The target was the SOUL heme-binding protein from Verrucomicrobiota.

Target sequence: MRSSAIFCIFLFTMSLTHAADQAFARTDPGVIEVKTLPAGRLLVCEGEGDYFNQSNSLFRPLFRYIQSHDISMTTPVEARIEPGTMIFWVAADQIEKADESNDEVQVIDVEERTVAAIGKRGGYSQSNFEEARAELLQWIEEREDLEIAGEPYAVYWNGPFVPGPFKKFEVQVEVRR

Starting minibinder sequence: MSAEEIAQLGYEAFQAFLEVAEDIESEEGEEKLFEQGYQELKEENPEIAQVFLNLYKKWKAQQ

A model of the two together, with the target as the first chain:
Amino acid sequence: MRSSAIFCIFLFTMSLTHAADQAFARTDPGVIEVKTLPAGRLLVCEGEGDYFNQSNSLFRPLFRYIQSHDISMTTPVEARIEPGTMIFWVAADQIEKADESNDEVQVIDVEERTVAAIGKRGGYSQSNFEEARAELLQWIEEREDLEIAGEPYAVYWNGPFVPGPFKKFEVQVEVRR
Amino acid sequence: MSAEEIAQLGYEAFQAFLEVAEDIESEEGEEKLFEQGYQELKEENPEIAQVFLNLYKKWKAQQ
Repeated sequence: MRSSAIFCIFLFTMSLTHAADQAFARTDPGVIEVKTLPAGRLLVCEGEGDYFNQSNSLFRPLFRYIQSHDISMTTPVEARIEPGTMIFWVAADQIEKADESNDEVQVIDVEERTVAAIGKRGGYSQSNFEEARAELLQWIEEREDLEIAGEPYAVYWNGPFVPGPFKKFEVQVEVRR
Repeated sequence: MSAEEIAQLGYEAFQAFLEVAEDIESEEGEEKLFEQGYQELKEENPEIAQVFLNLYKKWKAQQ
């Protein structure tokens, strides 16, 4: 009885200590909701043109930045579509390590914001983004109590090693109540 | 899910690791990348994660 309880607690705590930090709670696949994102520090790599044609080239400068500053990878990764932009959140306990921008990566502080979010399962493709975006915008229109306050963007929860059938993403857009 | 599907997905995950690892300049960075990916896979499917881990160990031993 005691051994079983200790074993379960141990497994739970080990799993949490080895998982990548999350900047905010995921909207799970099949859910549409309004939520508040926290204030934080972001690493931003902006390219030219469409995100879906250049994601690898946006990823590399960000990954080099966190490597050179001894910053842990976090989830999620935000993707703005036009101009194509990839964004990493800095873990709250590592903000001091992200103390300067460089030629490729801007360090930006953001305040809390309210978003509408739709959770999906599937690969990080343009067609999946556009389908989820359309569903989210329709849901917002039907509510009549929300005003869109920005452009929709993607939120990618899994790293490149997770197979497509297991990948999870969101589409979000800032809203005002 | 069959053993063959699990092995294939673990192999694909490892191939993706090799592609990203190609751009990493340090062994420490490589190991951090591997560990984070391994823990993520383990949360989704422990059997796929085990295949990924076994392939990584074999690859490291051959370097």

All structures and outcomes described here were computed with a structural model, and none was verified by measurement.

Once F17M/V20F/E25Q was introduced, the binder was predicted to hold the target more loosely than the starting design did. Binder V20 had rested against target F161, and the larger F20 also reached F59, F63 and P160. M17 kept its predecessor's contact with F161, while Q25 gave up a faint one with target Q67. The wider reach at position 20 did not yield a better design, though no single replacement could be blamed. The starting design remained the current lead.

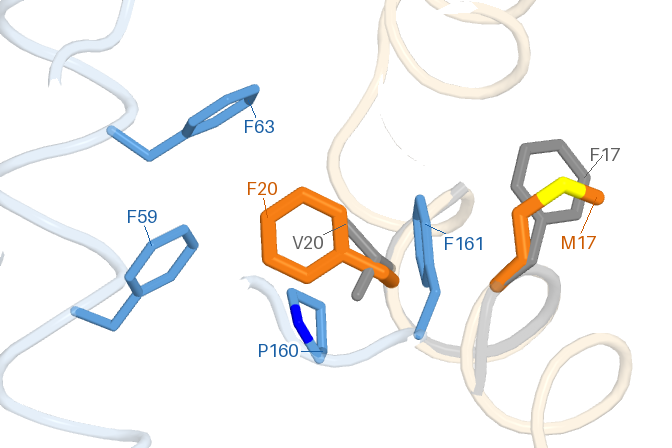
V20F and F17M near target F59, F63, P160 and F161, with the old binder laid onto the new pose, old side chains gray, new ones orange and target residues blue. These views use one predicted model apiece and draw its polar contacts as dashes; the discussion ignores those that don't recur across predictions.

Q36T, compared with the current lead, produced about the same predicted binding. Q36 in the binder's second helix had leaned on target M73, whereas the shorter threonine found no steady partner. That contact appeared to contribute little, and Q36 was retained.

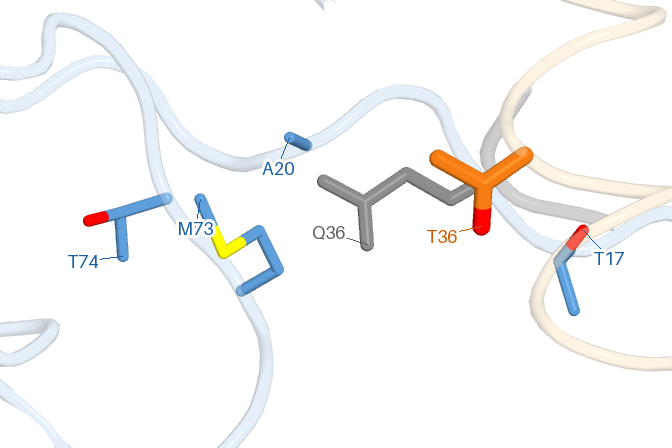
Q36T with target T17, A20, M73 and T74.

E44L came out as a predicted improvement. In the second helix, E44 had lain against target F166 and formed a salt bridge with target K168. Leucine gave up the bridge and met both V162 and F166 as the pose shifted. A nonpolar side chain probably suited this hydrophobic patch better than a charged one, and the variant became the current lead.

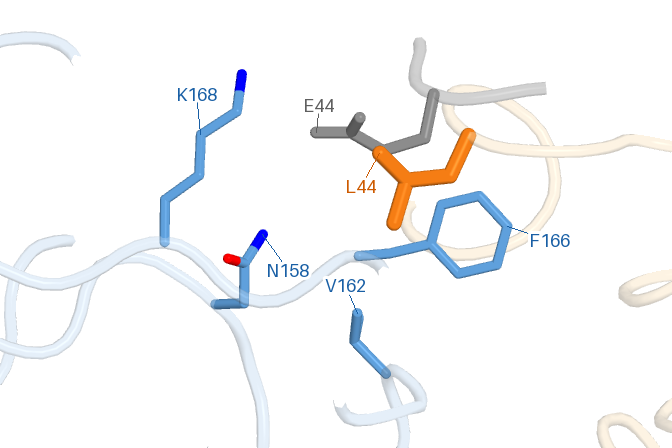
E44L with target N158, V162, F166 and K168.

With E40Y in place, the binder was expected to bind far more loosely. E40, also in the second helix, had hydrogen-bonded to target N158 and the backbone of G159 while nestling against N158 and V162. Tyrosine instead bonded to the backbone of target P160 and touched P163, in a different pose. The bulky ring apparently could not reproduce the carboxylate's hold on this loop, so E40 stayed.

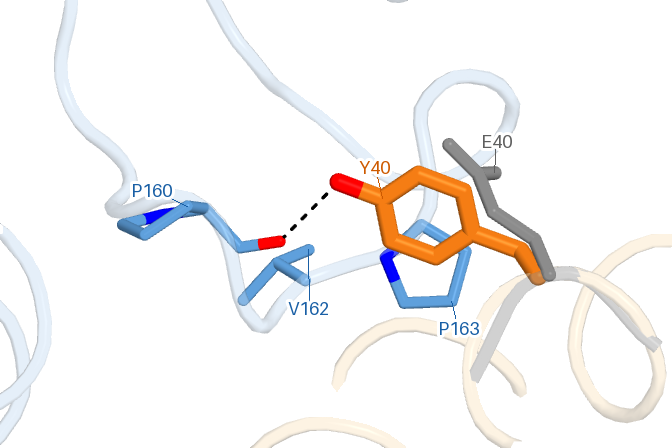
E40Y with target P160, V162 and P163, the old binder laid onto the new pose.

L9Y, set against the current lead, gave tighter modelled binding. L9 in the first helix had contacted target P163, and tyrosine kept that contact while extending to F166. Aromatic rings sit well against both proline and phenylalanine, which may explain the gain. Elsewhere, binder L41 moved from target V162 to F161, binder L44 lost V162, and binder I48 lost F166. L9Y was carried forward with E44L.

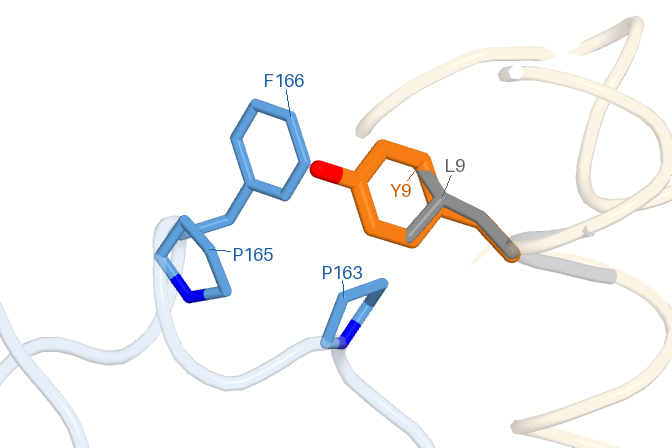
L9Y with target P163, P165 and F166, the old binder laid onto the new pose.

For Q36E, the prediction was essentially no change. Binder Q36 only grazed target M73 in the current lead, and the similarly sized glutamate did likewise. The added charge found no partner, and the replacement was not kept.

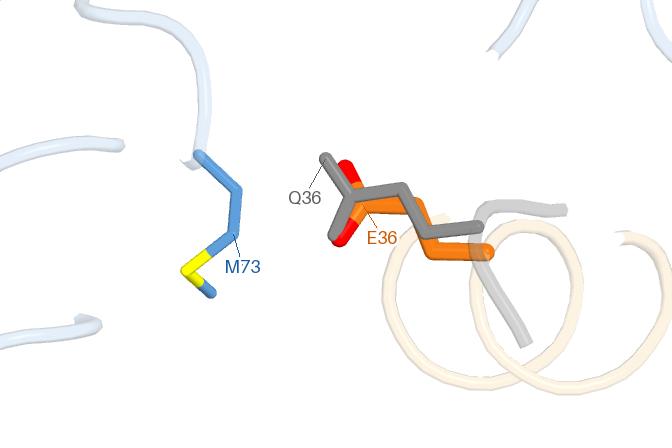
Q36E beside target M73.

Once F34A/L41F/L53K was made, predicted binding became far weaker. Binder L41 had sat against target F161, while F34 and L53, in the second and third helices, had no steady contact with the target. The variant could not be placed reliably, so its contacts were unknown. Crowding at position 41 or loss of hydrophobic support within the binder were both plausible causes, and the set was discarded.

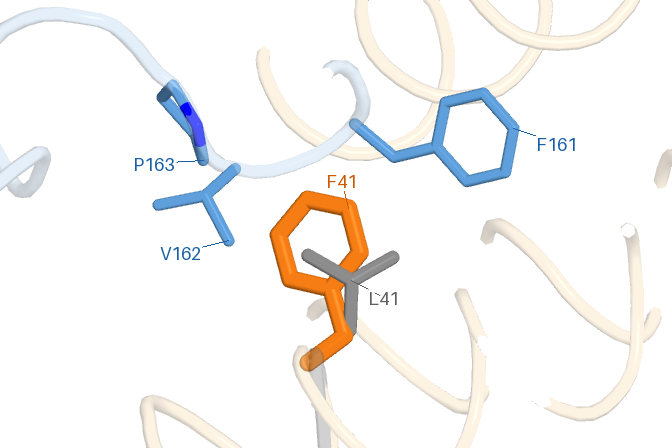
L41F with target F161, V162 and P163, the variant laid onto the earlier design's pose.

Y9K/F17Y/D23E, compared with the current lead, produced far looser computed binding. K9 still reached target P163 but lost F166, and Y17 stayed against target F161. In the binder's loop, D23 had made a backbone hydrogen bond with target R60, whereas E23 touched N56 and R60 without that bond. Contacts around binder L41, L44 and I48 also rearranged. Losing the ring at position 9 may have contributed, given the earlier L9Y result, but its share was not isolated. None of the replacements was kept.

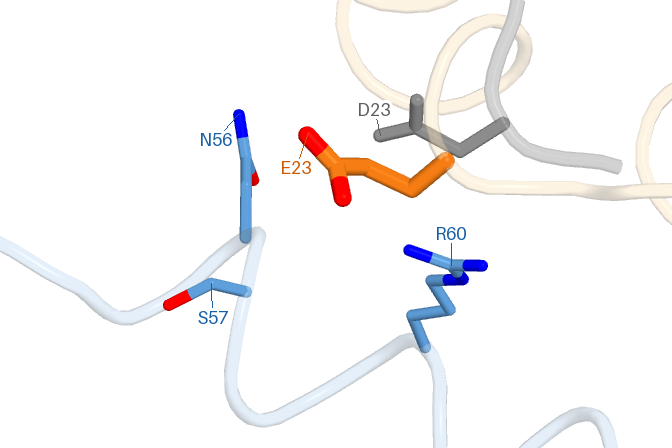
D23E with target N56, S57 and R60.

G37R registered as a large predicted regression. G37 in the second helix had just brushed target F161, and with arginine there the model found no dependable arrangement of the complex. Glycine has no side chain, so a long, charged one probably intruded on space needed by the target's loop. G37 was retained.

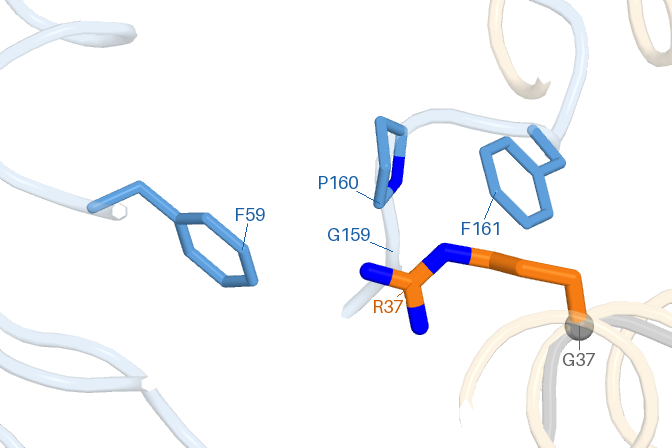
G37R with target F59, G159, P160 and F161, the variant laid onto the earlier design's pose.

After E31K was introduced, the binder was predicted to bind much as before. Neither glutamate nor lysine at this second-helix position engaged the target steadily, which probably explained the tolerance of a charge reversal. The current lead was unchanged.

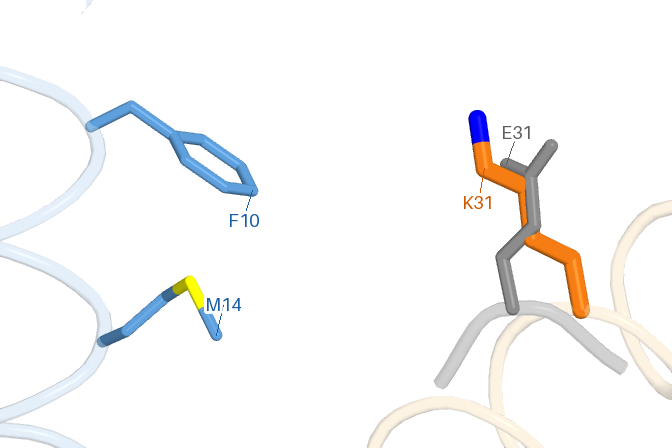
E31K with target F10 and M14.

K32Q/N45H/L55N, relative to the current lead, produced tighter predicted binding. K32 in the second helix had rested against target Q67, and glutamine formed a hydrogen bond with it, as paired amides readily do. In the binder's loop, H45 reached target F166, where N45 had lacked a steady contact. Position 55 in the third helix stayed out of the interface. Binder L41 and L44 regained target V162, and binder I48 regained F166 as L44 lost it. Either new side-chain contact could have helped, but the credit belonged to the set, which joined the current lead.

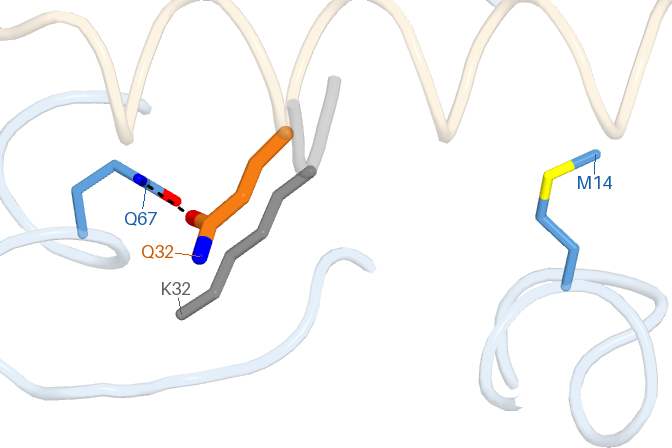
K32Q with target M14 and Q67.

E43Q amounted to no appreciable change in modelled binding. This second-helix position had no lasting contact with the target as either acid or amide, so its charge seemed unimportant. E43 was left in place.

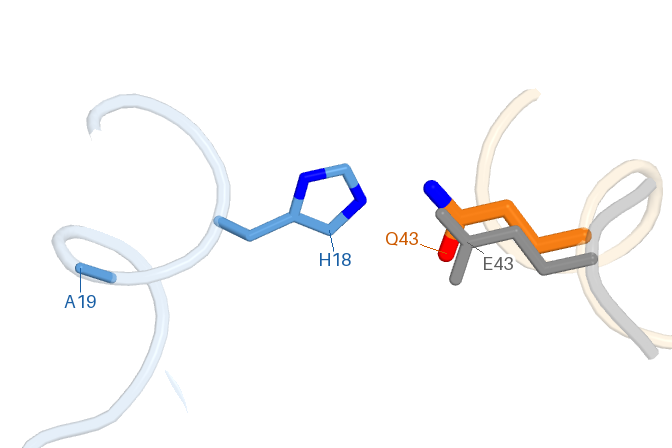
E43Q with target H18 and A19.

Once E40T was made, the binder was expected to hold the target far more loosely. Threonine only skimmed target V162, and the hydrogen bonds to N158 and the G159 backbone disappeared. As the pose shifted, binder A16 picked up target P160, but binder V20 lost P160 and F161, and Q32 lost its bond to target Q67. With both a larger and a smaller replacement faring badly, glutamate's combination of reach and hydrogen bonding seemed to position the binder. E40 was kept.

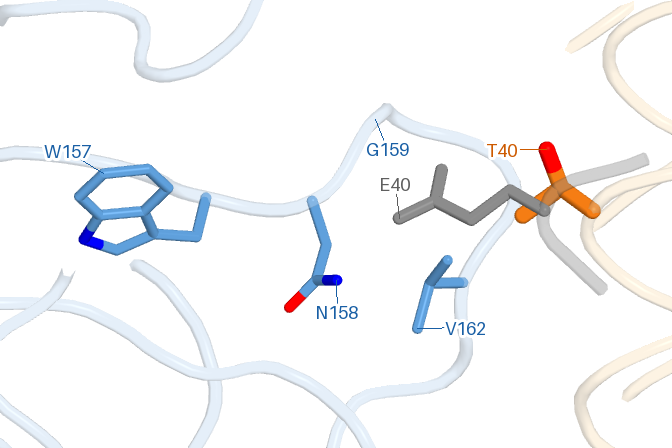
E40T with target W157, N158, G159 and V162.

I24V, compared with the current lead, gave roughly equivalent predicted binding. Both side chains at this loop position lay against target F63, suggesting that a smaller branched hydrophobe sufficed. Binder E19 lost its backbone hydrogen bond to target R60, and binder L33 lost target F59, at no evident cost. The replacement was not carried forward.

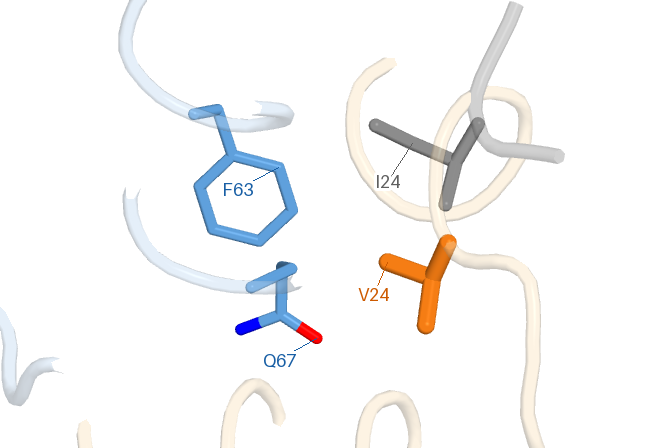
I24V with target F63 and Q67.

Q36E, now tried on the updated lead, left computed binding about level. Glutamine had settled against target M73, and glutamate made only glancing contact with it. Together with Q36T and the earlier Q36E, this suggested that little depended on that contact, and Q36 stayed.

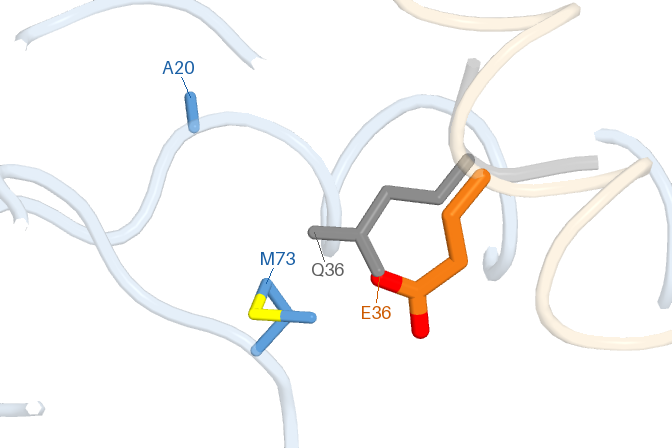
Q36E with target A20 and M73.

With L41M/L44N/I48W introduced, the binder was predicted to bind far more weakly. Binder L41 had contacted target F161 and V162, L44 had met V162, and I48 in the third helix had met F166. No trustworthy placement emerged for the variant. A polar asparagine and a bulky tryptophan may have disrupted this hydrophobic cluster, although the effects of the three replacements could not be separated. The current lead stood.

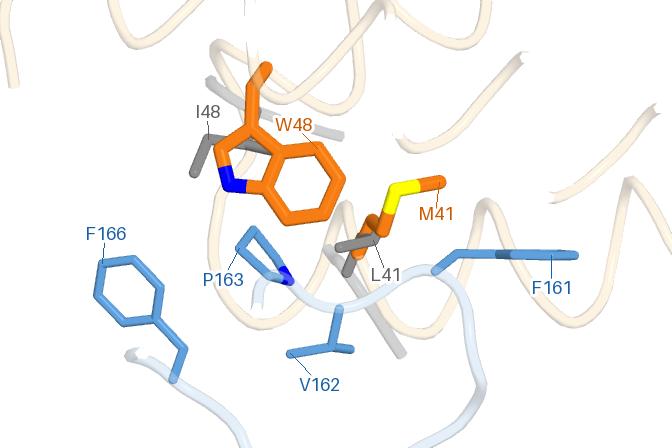
I48W and L41M with target F161, V162, P163 and F166.

E19D, set beside the current lead, produced similar modelled binding. This first-helix residue hydrogen-bonded to target R60 through its backbone both before and after, which probably explained why shortening the side chain mattered little. E19 was retained.

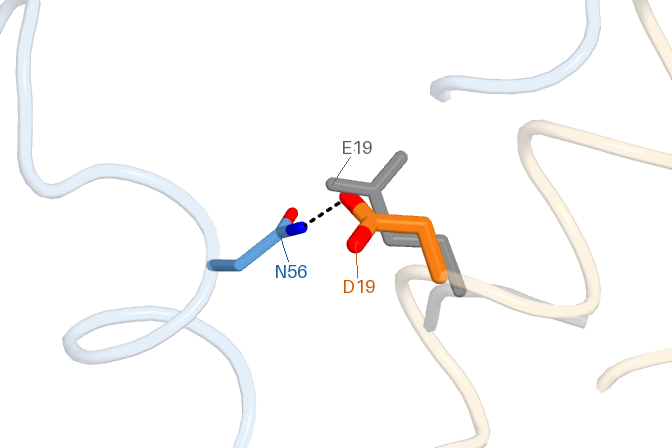
E19D beside target N56.

F17L was a predicted regression from the current lead. Leucine at this first-helix position still touched target F161, as phenylalanine had, while binder Q36 lost its seemingly dispensable contact with target M73. The contacts alone did not explain the decline. Phenylalanine's ring may have fitted F161 more closely or better supported the binder's core, and it was kept.

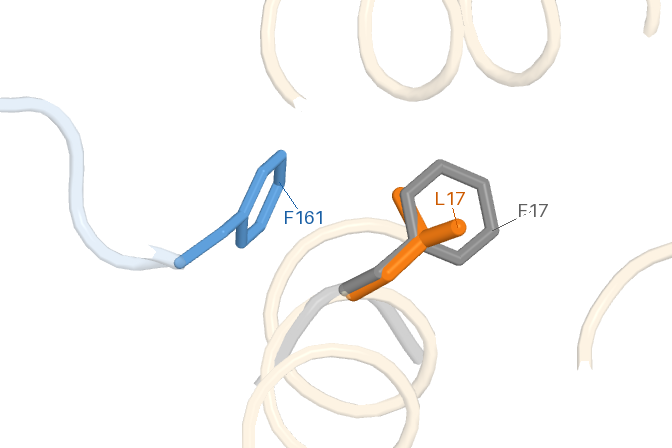
F17L beside target F161.

The best design overall carried L9Y/K32Q/E44L/N45H/L55N. It was predicted to bind far better than the starting design, with a confidently modelled interface.

Final sequence: MSAEEIAQYGYEAFQAFLEVAEDIESEEGEEQLFEQGYQELKELHPEIAQVFLNNYKKWKAQQ

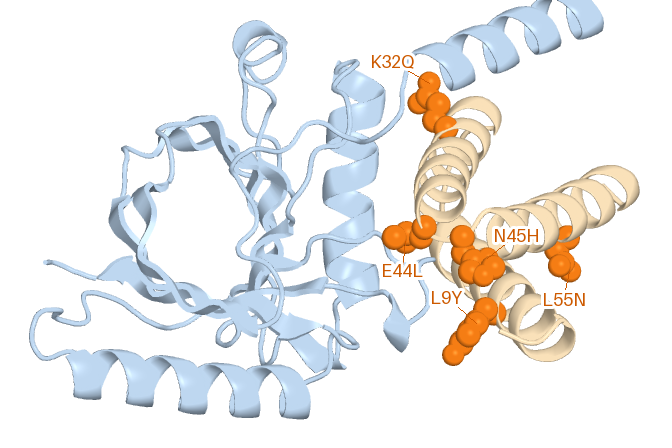
The whole final complex, with the target pale blue, the binder pale orange and the side chains that differ from the start shown as orange spheres.

The predictions favored a binder that surrounded the target's stretch from P160 to F166 with largely hydrophobic side chains. Target F161 lay at the center, contacted by binder A13, A16, F17, V20, L33, L41 and F52, with phenylalanine preferred to leucine at position 17. An aromatic Y9 spanned target P163, P165 and F166, and a nonpolar L44 met V162, while binder M1, H45 and I48 also bordered F166. The clearest polar preference was for glutamate at binder position 40, hydrogen-bonded to target N158 and the G159 backbone.

Along the target's helix from F59 to Q67, the favored design placed hydrophobic V20, I24 and L33 against the F59 and F63 patch, with valine also tolerated at 24. It paired acidic D23 with target R60 and the amide of Q32 with target Q67, although Q32 and H45 were supported only as part of a set. The replacements tried at binder positions 19, 31, 36 and 43 made little difference. The predictions argued against tyrosine or threonine at 40, a long, charged side chain in place of G37, and changing the size and polarity of several hydrophobic residues in the second and third helices at once.